# Shaping a minibinder against a helix-turn-helix regulator

The target, a helix-turn-helix transcriptional regulator from Betaproteobacteria: MTTPNPSAPDALARLPEVSRIVQRSPRQIRRDVAACLFPAPLKIGARAIAWRRSDIAAWIASRPAARING

The starting design, a 79-residue minibinder: SVEQIIDKIMDALDQFMERMQEENAGFSRSEYRRLLNEIAEEKLEKIEDPELIKIIKKEVNSEMDEILDFYLDDDIYYQ

Here is the predicted structure of the unmutated complex.
């Protein structure tokens, strides 16, 4: 048995909110997803995308420090 | 700068597509392309430099399919 998962799914965030949270334009986010530098969105319908908030938080937590150590 | 202008135009196109998805608009890909071009043309109306307009239109057009693919799910799953 593993530890219990949270009882509810993550909340989703649409592109305008994600753009505000990570301080990148929608265009930059789209290009970064294509370059595998930002989490890919979930398809929540044939014509709708969103991100799990936990994926955004994990991406933020994984950011390197401003000084890149050699 | 030209890049800043392009970024603002493309941001408006991305926002339009995201809004249309929330509204479940039933436009075809070609209808969306036409609408996106109209929005870009409106943003360009305040720019009087024809050489700048030409550069911006070229960049917007080259990125148009990437926007449509991102929002419309046309190419996600094929062999």
């Amino acid at each position: 048995m593993t530890t219990p998962n949270p009882s509810a799914p993550d909340a989703l965030a649409r592109l305008p909110e994600v753009s505000r949270i990570v301080q990148r334009s929608p265009r930059q986010i789209r290009r970064d997803v294509a370059a595998c530098l930002f989490p890919a969105p979930l398809k929540i319908g044939a014509r709708a995308i969103a991100w799990r908030r936990s994926d955004i938080a994990a991406w933020i937590a994984s950011r390197p420090a401003a000084r890149i150590n050699g | 700068s030209v890049e800043q202008i392009i970024d603002k135009i493309m941001d408006a196109l991305d926002q339009f597509m995201e809004r249309m998805q929330e509204e479940n608009a039933g436009f075809s890909r070609s209808e969306y392309r036409r609408l996106l071009n109209e929005i870009a043309e409106e943003k360009l109306e305040k720019i009087e430099d024809p050489e700048l307009i030409k550069i911006i239109k070229k960049e917007v057009n080259s990125e148009m399919d990437e926007i449509l693919d991102f929002y419309l799910d046309d190419d996600i799953y094929y062999q």

The target's site combined positive charge with nonpolar surface. R27, R30 and R31 shared a helix, K43 lay on a strand and R47 in a loop, while L15, P16, P26, V33, P41, I49 and W51 supplied the hydrophobic part. The binder met this site mainly through helices 1 and 3.

All structures and outcomes here came from computation, and none was measured at the bench. Each trial modified the current lead, the best design up to that point, and was compared with it.

## Trial 1: D11M/Q21V

D11M/Q21V, in helix 1, was expected to reduce affinity. Binder D11 had only grazed the target, whereas Q21 had hydrogen-bonded to the backbone of target R47. Valine's side chain cannot make that bond, a possible cost, although the variant could not be placed reliably.

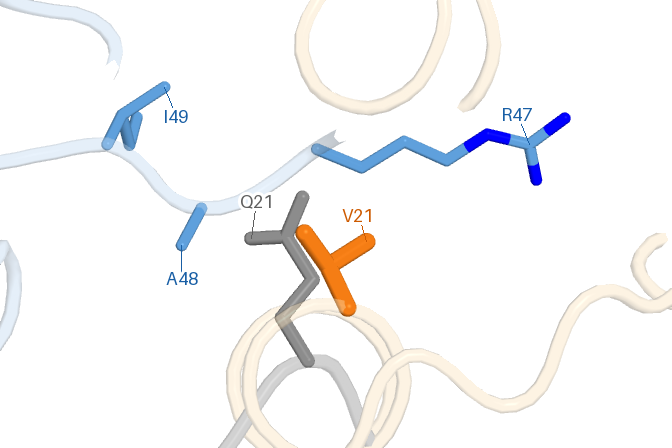
Q21V near target R47, A48 and I49, with the old side chain gray, the new one orange and target residues blue. Here and below, any dashes link polar atoms that lie close in one sampled model; the text counts only contacts that most of the models share.

## Trial 2: I6Y/E63W

A large reduction in affinity was expected from I6Y/E63W. Binder I6 had brushed target R27, while E63, in helix 3, had formed salt bridges with target R27 and R30. No dependable pose emerged, perhaps because of the added aromatic bulk or the missing negative charge.

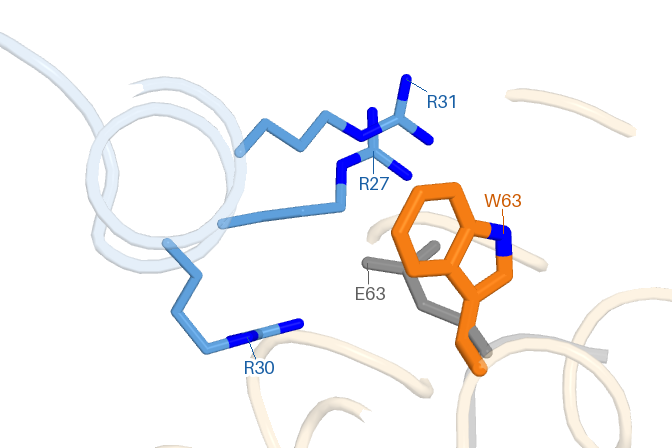
E63W beside target R27, R30 and R31.

## Trial 3: M10E/E18V

M10E/E18V was expected to enhance affinity greatly and became the current lead. In helix 1, E10 kept methionine's packing against target R27 and added a salt bridge. V18 retained contact with target L15 and P16 and also reached P26.

Both changes plausibly matched their surroundings better, placing an acid beside arginine and a hydrocarbon beside nonpolar residues, but neither was tested alone. Meanwhile, binder Q21 lost contact with target A48, and binder E63 gave up its bridge to R27 and its packing against R30.

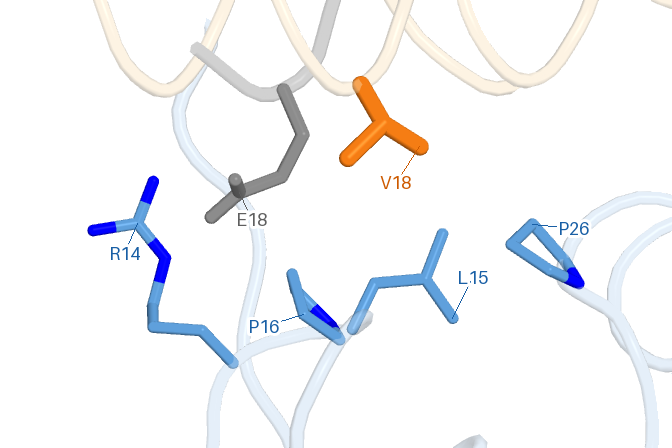
E18V among target R14, L15, P16 and P26.

## Trial 4: E63H/Y71D/L72V

The helix 3 changes E63H/Y71D/L72V were expected to reduce affinity sharply. Binder E63 had bridged target R30 and R31, while Y71 and L72 had rested against target L15 and R47, respectively. The new arrangement was uncertain, but histidine would pair poorly with arginine, and aspartate with leucine.

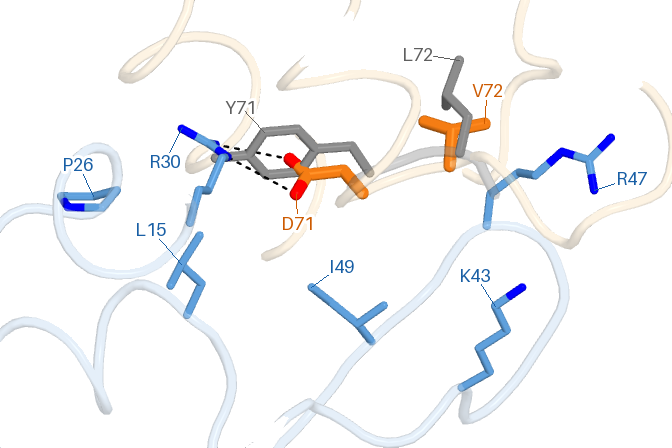
Y71D/L72V with target L15, P26, R30, K43, R47 and I49.

## Trial 5: D7E/F70M

With D7E/F70M, expected affinity fell steeply. Binder E7 still touched target R27 but lacked D7's salt bridge. In helix 3, F70 had spanned target R30, V33, P41, I49 and W51; methionine no longer reached V33 or P41. Binder L72 also left target R47, while E66 gained contact with target R30. A flexible chain may have filled this patch less well than a ring, though F70M was not isolated.

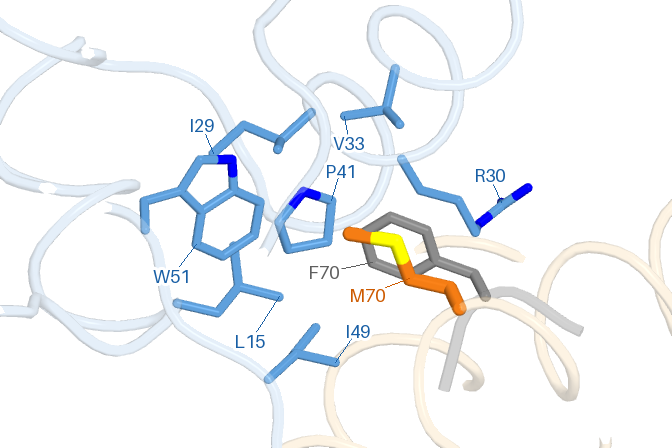
F70M amid target R30, V33, P41, I49 and W51.

## Trial 6: I67W/L72D

I67W/L72D was expected to reduce affinity greatly. Binder I67 had lain against target R30, and L72 against target R47. Tryptophan may have been too bulky and aspartate too short and polar to preserve that packing, but no trustworthy complex was available to check.

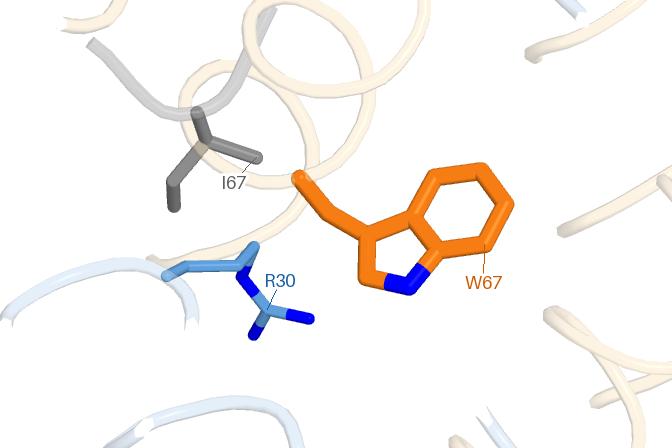
I67W next to target R30.

## Trial 7: E10D/Y71V

Much lower affinity was expected for E10D/Y71V. Both changes shortened binder side chains, one that had bridged to target R27 and one that had touched target L15. Lost reach was a plausible cause, although the variant's placement remained unresolved.

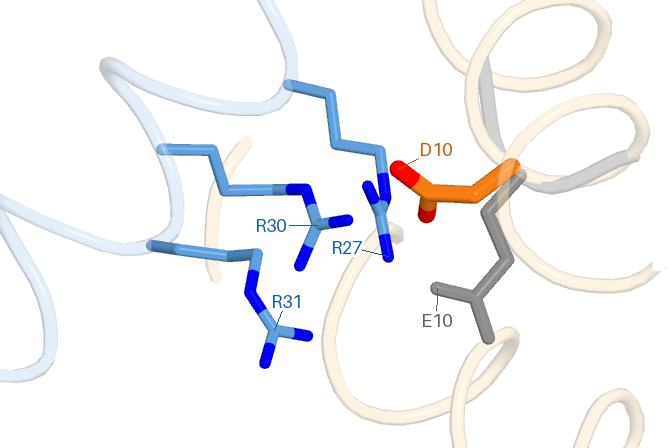
E10D overlaid on the earlier pose, near target R27, R30 and R31.

## Trial 8: E10D/Q21E/Y71Q

E10D/Q21E/Y71Q was likewise expected to reduce affinity sharply. It shortened the acid facing target R27, put a polar amide by target L15, and removed the side-chain hydrogen-bond donor for the backbone of target R47. Any of these might have mattered, and the new contacts could not be established.

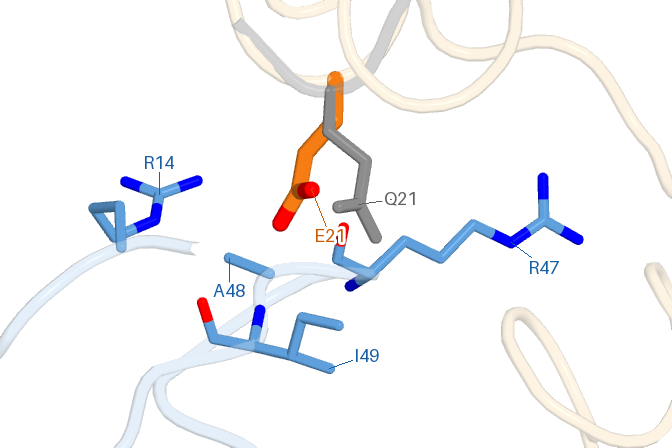
Q21E overlaid on the earlier pose, near target R14, R47, A48 and I49.

## Trial 9: D14W/D74W/Y77K

For D14W/D74W/Y77K, the expected reduction in affinity was large. Binder D14, in helix 1, had paired with target R30; loop residues D74 and Y77 had bridged to target R47 and leaned on K43, respectively. Removing acids and adding lysine probably suited this positive surface poorly, and no convincing pose was found.

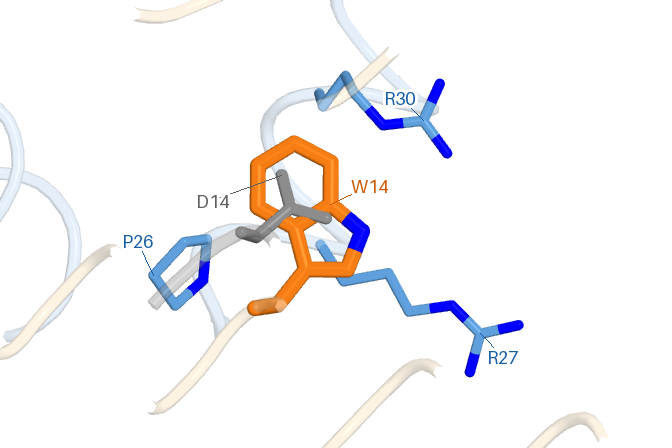
D14W beside target P26, R27 and R30.

## Trial 10: E66T/Y77E

E66T/Y77E was expected to leave affinity about the same and was not kept. Binder T66, like the glutamate before it, only skimmed target R30. E77 lost tyrosine's contact with target K43, suggesting that this contact contributed little.

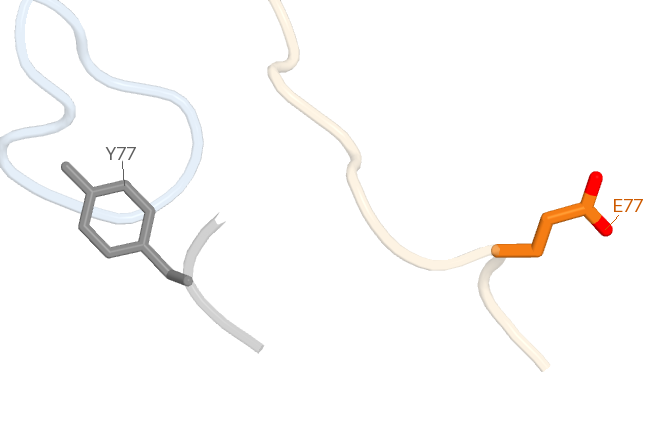
Y77E with the old binder overlaid on the new pose and no target residue close enough to draw.

## Trial 11: A12P/E66A

Enhanced affinity was expected from A12P/E66A, which became the current lead. Binder position 12 made no lasting target contact before or after, and position 66 stayed at the fringe of target R30. The contacts did not explain the gain, and proline usually strains a helix.

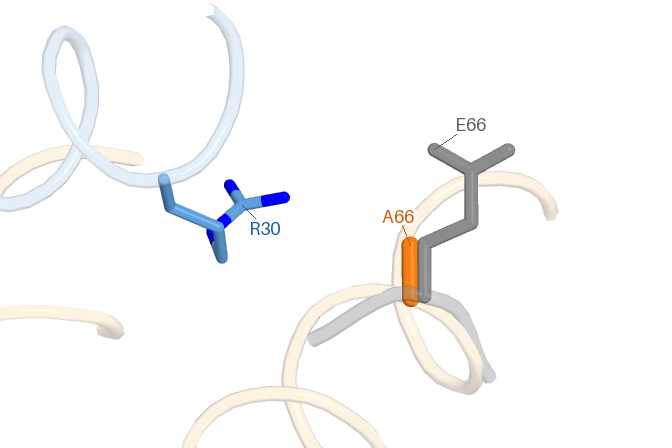
E66A near target R30.

## Trial 12: Y32W/E63K

Y32W/E63K was expected to reduce affinity. In binder helix 2, either aromatic residue scarcely reached target R47. K63, however, lost glutamate's bridges to target R30 and R31 and brought positive charge near R31, making the charge reversal the likelier cause. Other binder acids rearranged: E10 switched its bridge from target R27 to R30, and D7 gained packing against R27 and a bridge to R31.

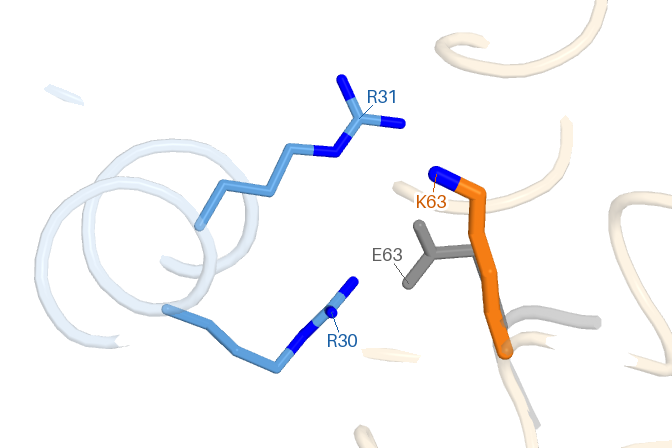
E63K beside target R30 and R31.

## Trial 13: D14L/F70L/L72N

Affinity was expected to drop greatly with D14L/F70L/L72N. The binder lost an acid paired with target R30, the ring covering the patch around target I49, and the leucine against target R47. Without a reliable structure, these possible costs could not be separated.

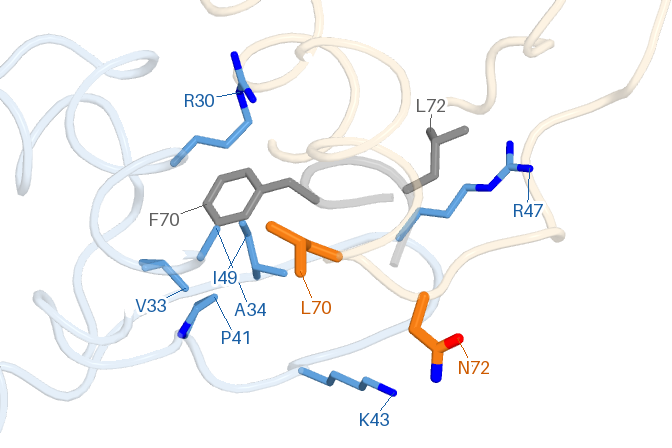
F70L/L72N overlaid on the earlier pose, near target R30, V33, P41, K43, R47 and I49.

## Trial 14: D7P/E10A/F70N

D7P/E10A/F70N was expected to reduce affinity severely. Binder D7 and E10 had both formed salt bridges with target R27, which neither replacement could do. Small, polar asparagine also seemed ill suited to the hydrophobic patch beneath F70, though the binding geometry was uncertain.

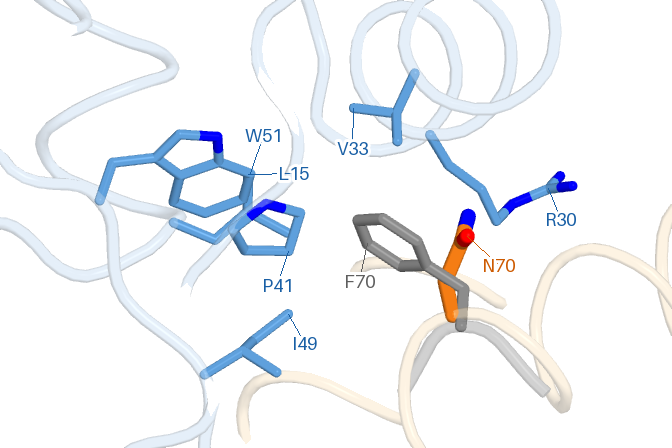
F70N overlaid on the earlier pose, near target L15, R30, V33, P41, I49 and W51.

## Trial 15: I6E/D14F

I6E/D14F brought a large expected reduction in affinity. Binder D14 had nestled against target P26 and R27 while bridging to R30. Phenylalanine could not supply that charge, and a new acid at peripheral position 6 apparently did not compensate. The variant had no well-defined pose.

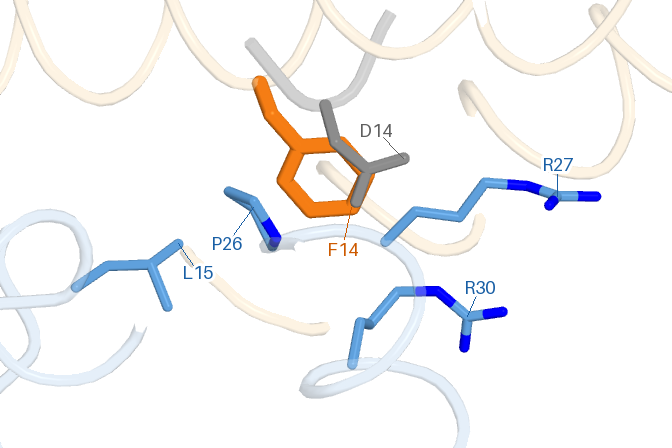
D14F among target L15, P26, R27 and R30.

## Trial 16: I67D/Y71M/D74Q

Greatly reduced affinity was expected for I67D/Y71M/D74Q. Binder I67 and Y71 had packed against target R30 and L15, respectively, and D74 had paired with target R47. Poorer packing or the neutralized loop charge may have been responsible, but the new interface could not be modelled with confidence.

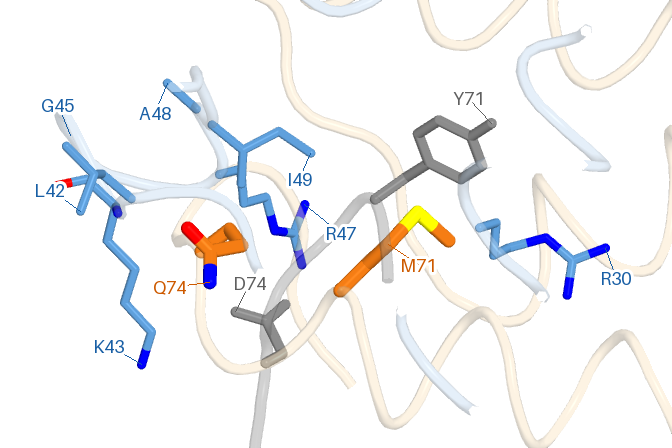
Y71M/D74Q overlaid on the earlier pose, near target R30, K43, R47 and I49.

## Trial 17: D7N/K58R/E59D

D7N/K58R/E59D was expected to enhance affinity and was carried forward. Binder N7 replaced aspartate's salt bridge to target R27 with a hydrogen bond. In helix 3, position 58 still made no steady contact, while position 59 shifted its glancing touch from target R31 to R27. These small differences offered no clear explanation.

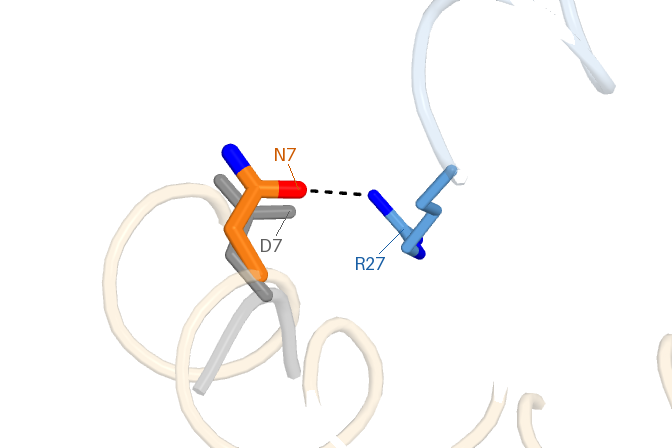
D7N next to target R27.

## The resulting design

The best design overall: SVEQIINKIEDPLDQFMVRMQEENAGFSRSEYRRLLNEIAEEKLEKIEDPELIKIIKRDVNSEMDAILDFYLDDDIYYQ

It carried D7N/M10E/A12P/E18V/K58R/E59D/E66A and had a confidently predicted interface, with expected affinity far above that of the starting design.

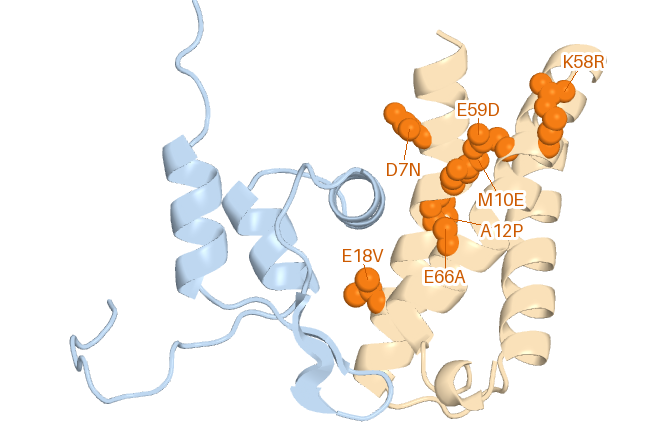
The final complex, with the target pale blue, the binder pale orange and side chains that differ from the start as orange spheres.

## What this target wants

The predictions favored acidic binder residues facing the target's positive ones: E10 with R27, D14 with R30, E63 with R30 and R31, D73 with K43, and D74 with R47. A neutral amide served at binder position 7, while Q21 and the backbone of binder F27 hydrogen-bonded to target R47.

They also favored nonpolar packing: binder V18 against target L15, P16 and P26, aromatic F70 across target V33, P41, I49 and W51, and Y71 against target L15. Binder I67 and L72 lay against target R30 and R47, respectively.

Because changes always came in groups, lessons about single positions remained inferences. The predictions argued against replacing the acids at binder positions 14, 63 and 74, shortening E10, removing the rings at 70 and 71, or making 67 and 72 polar.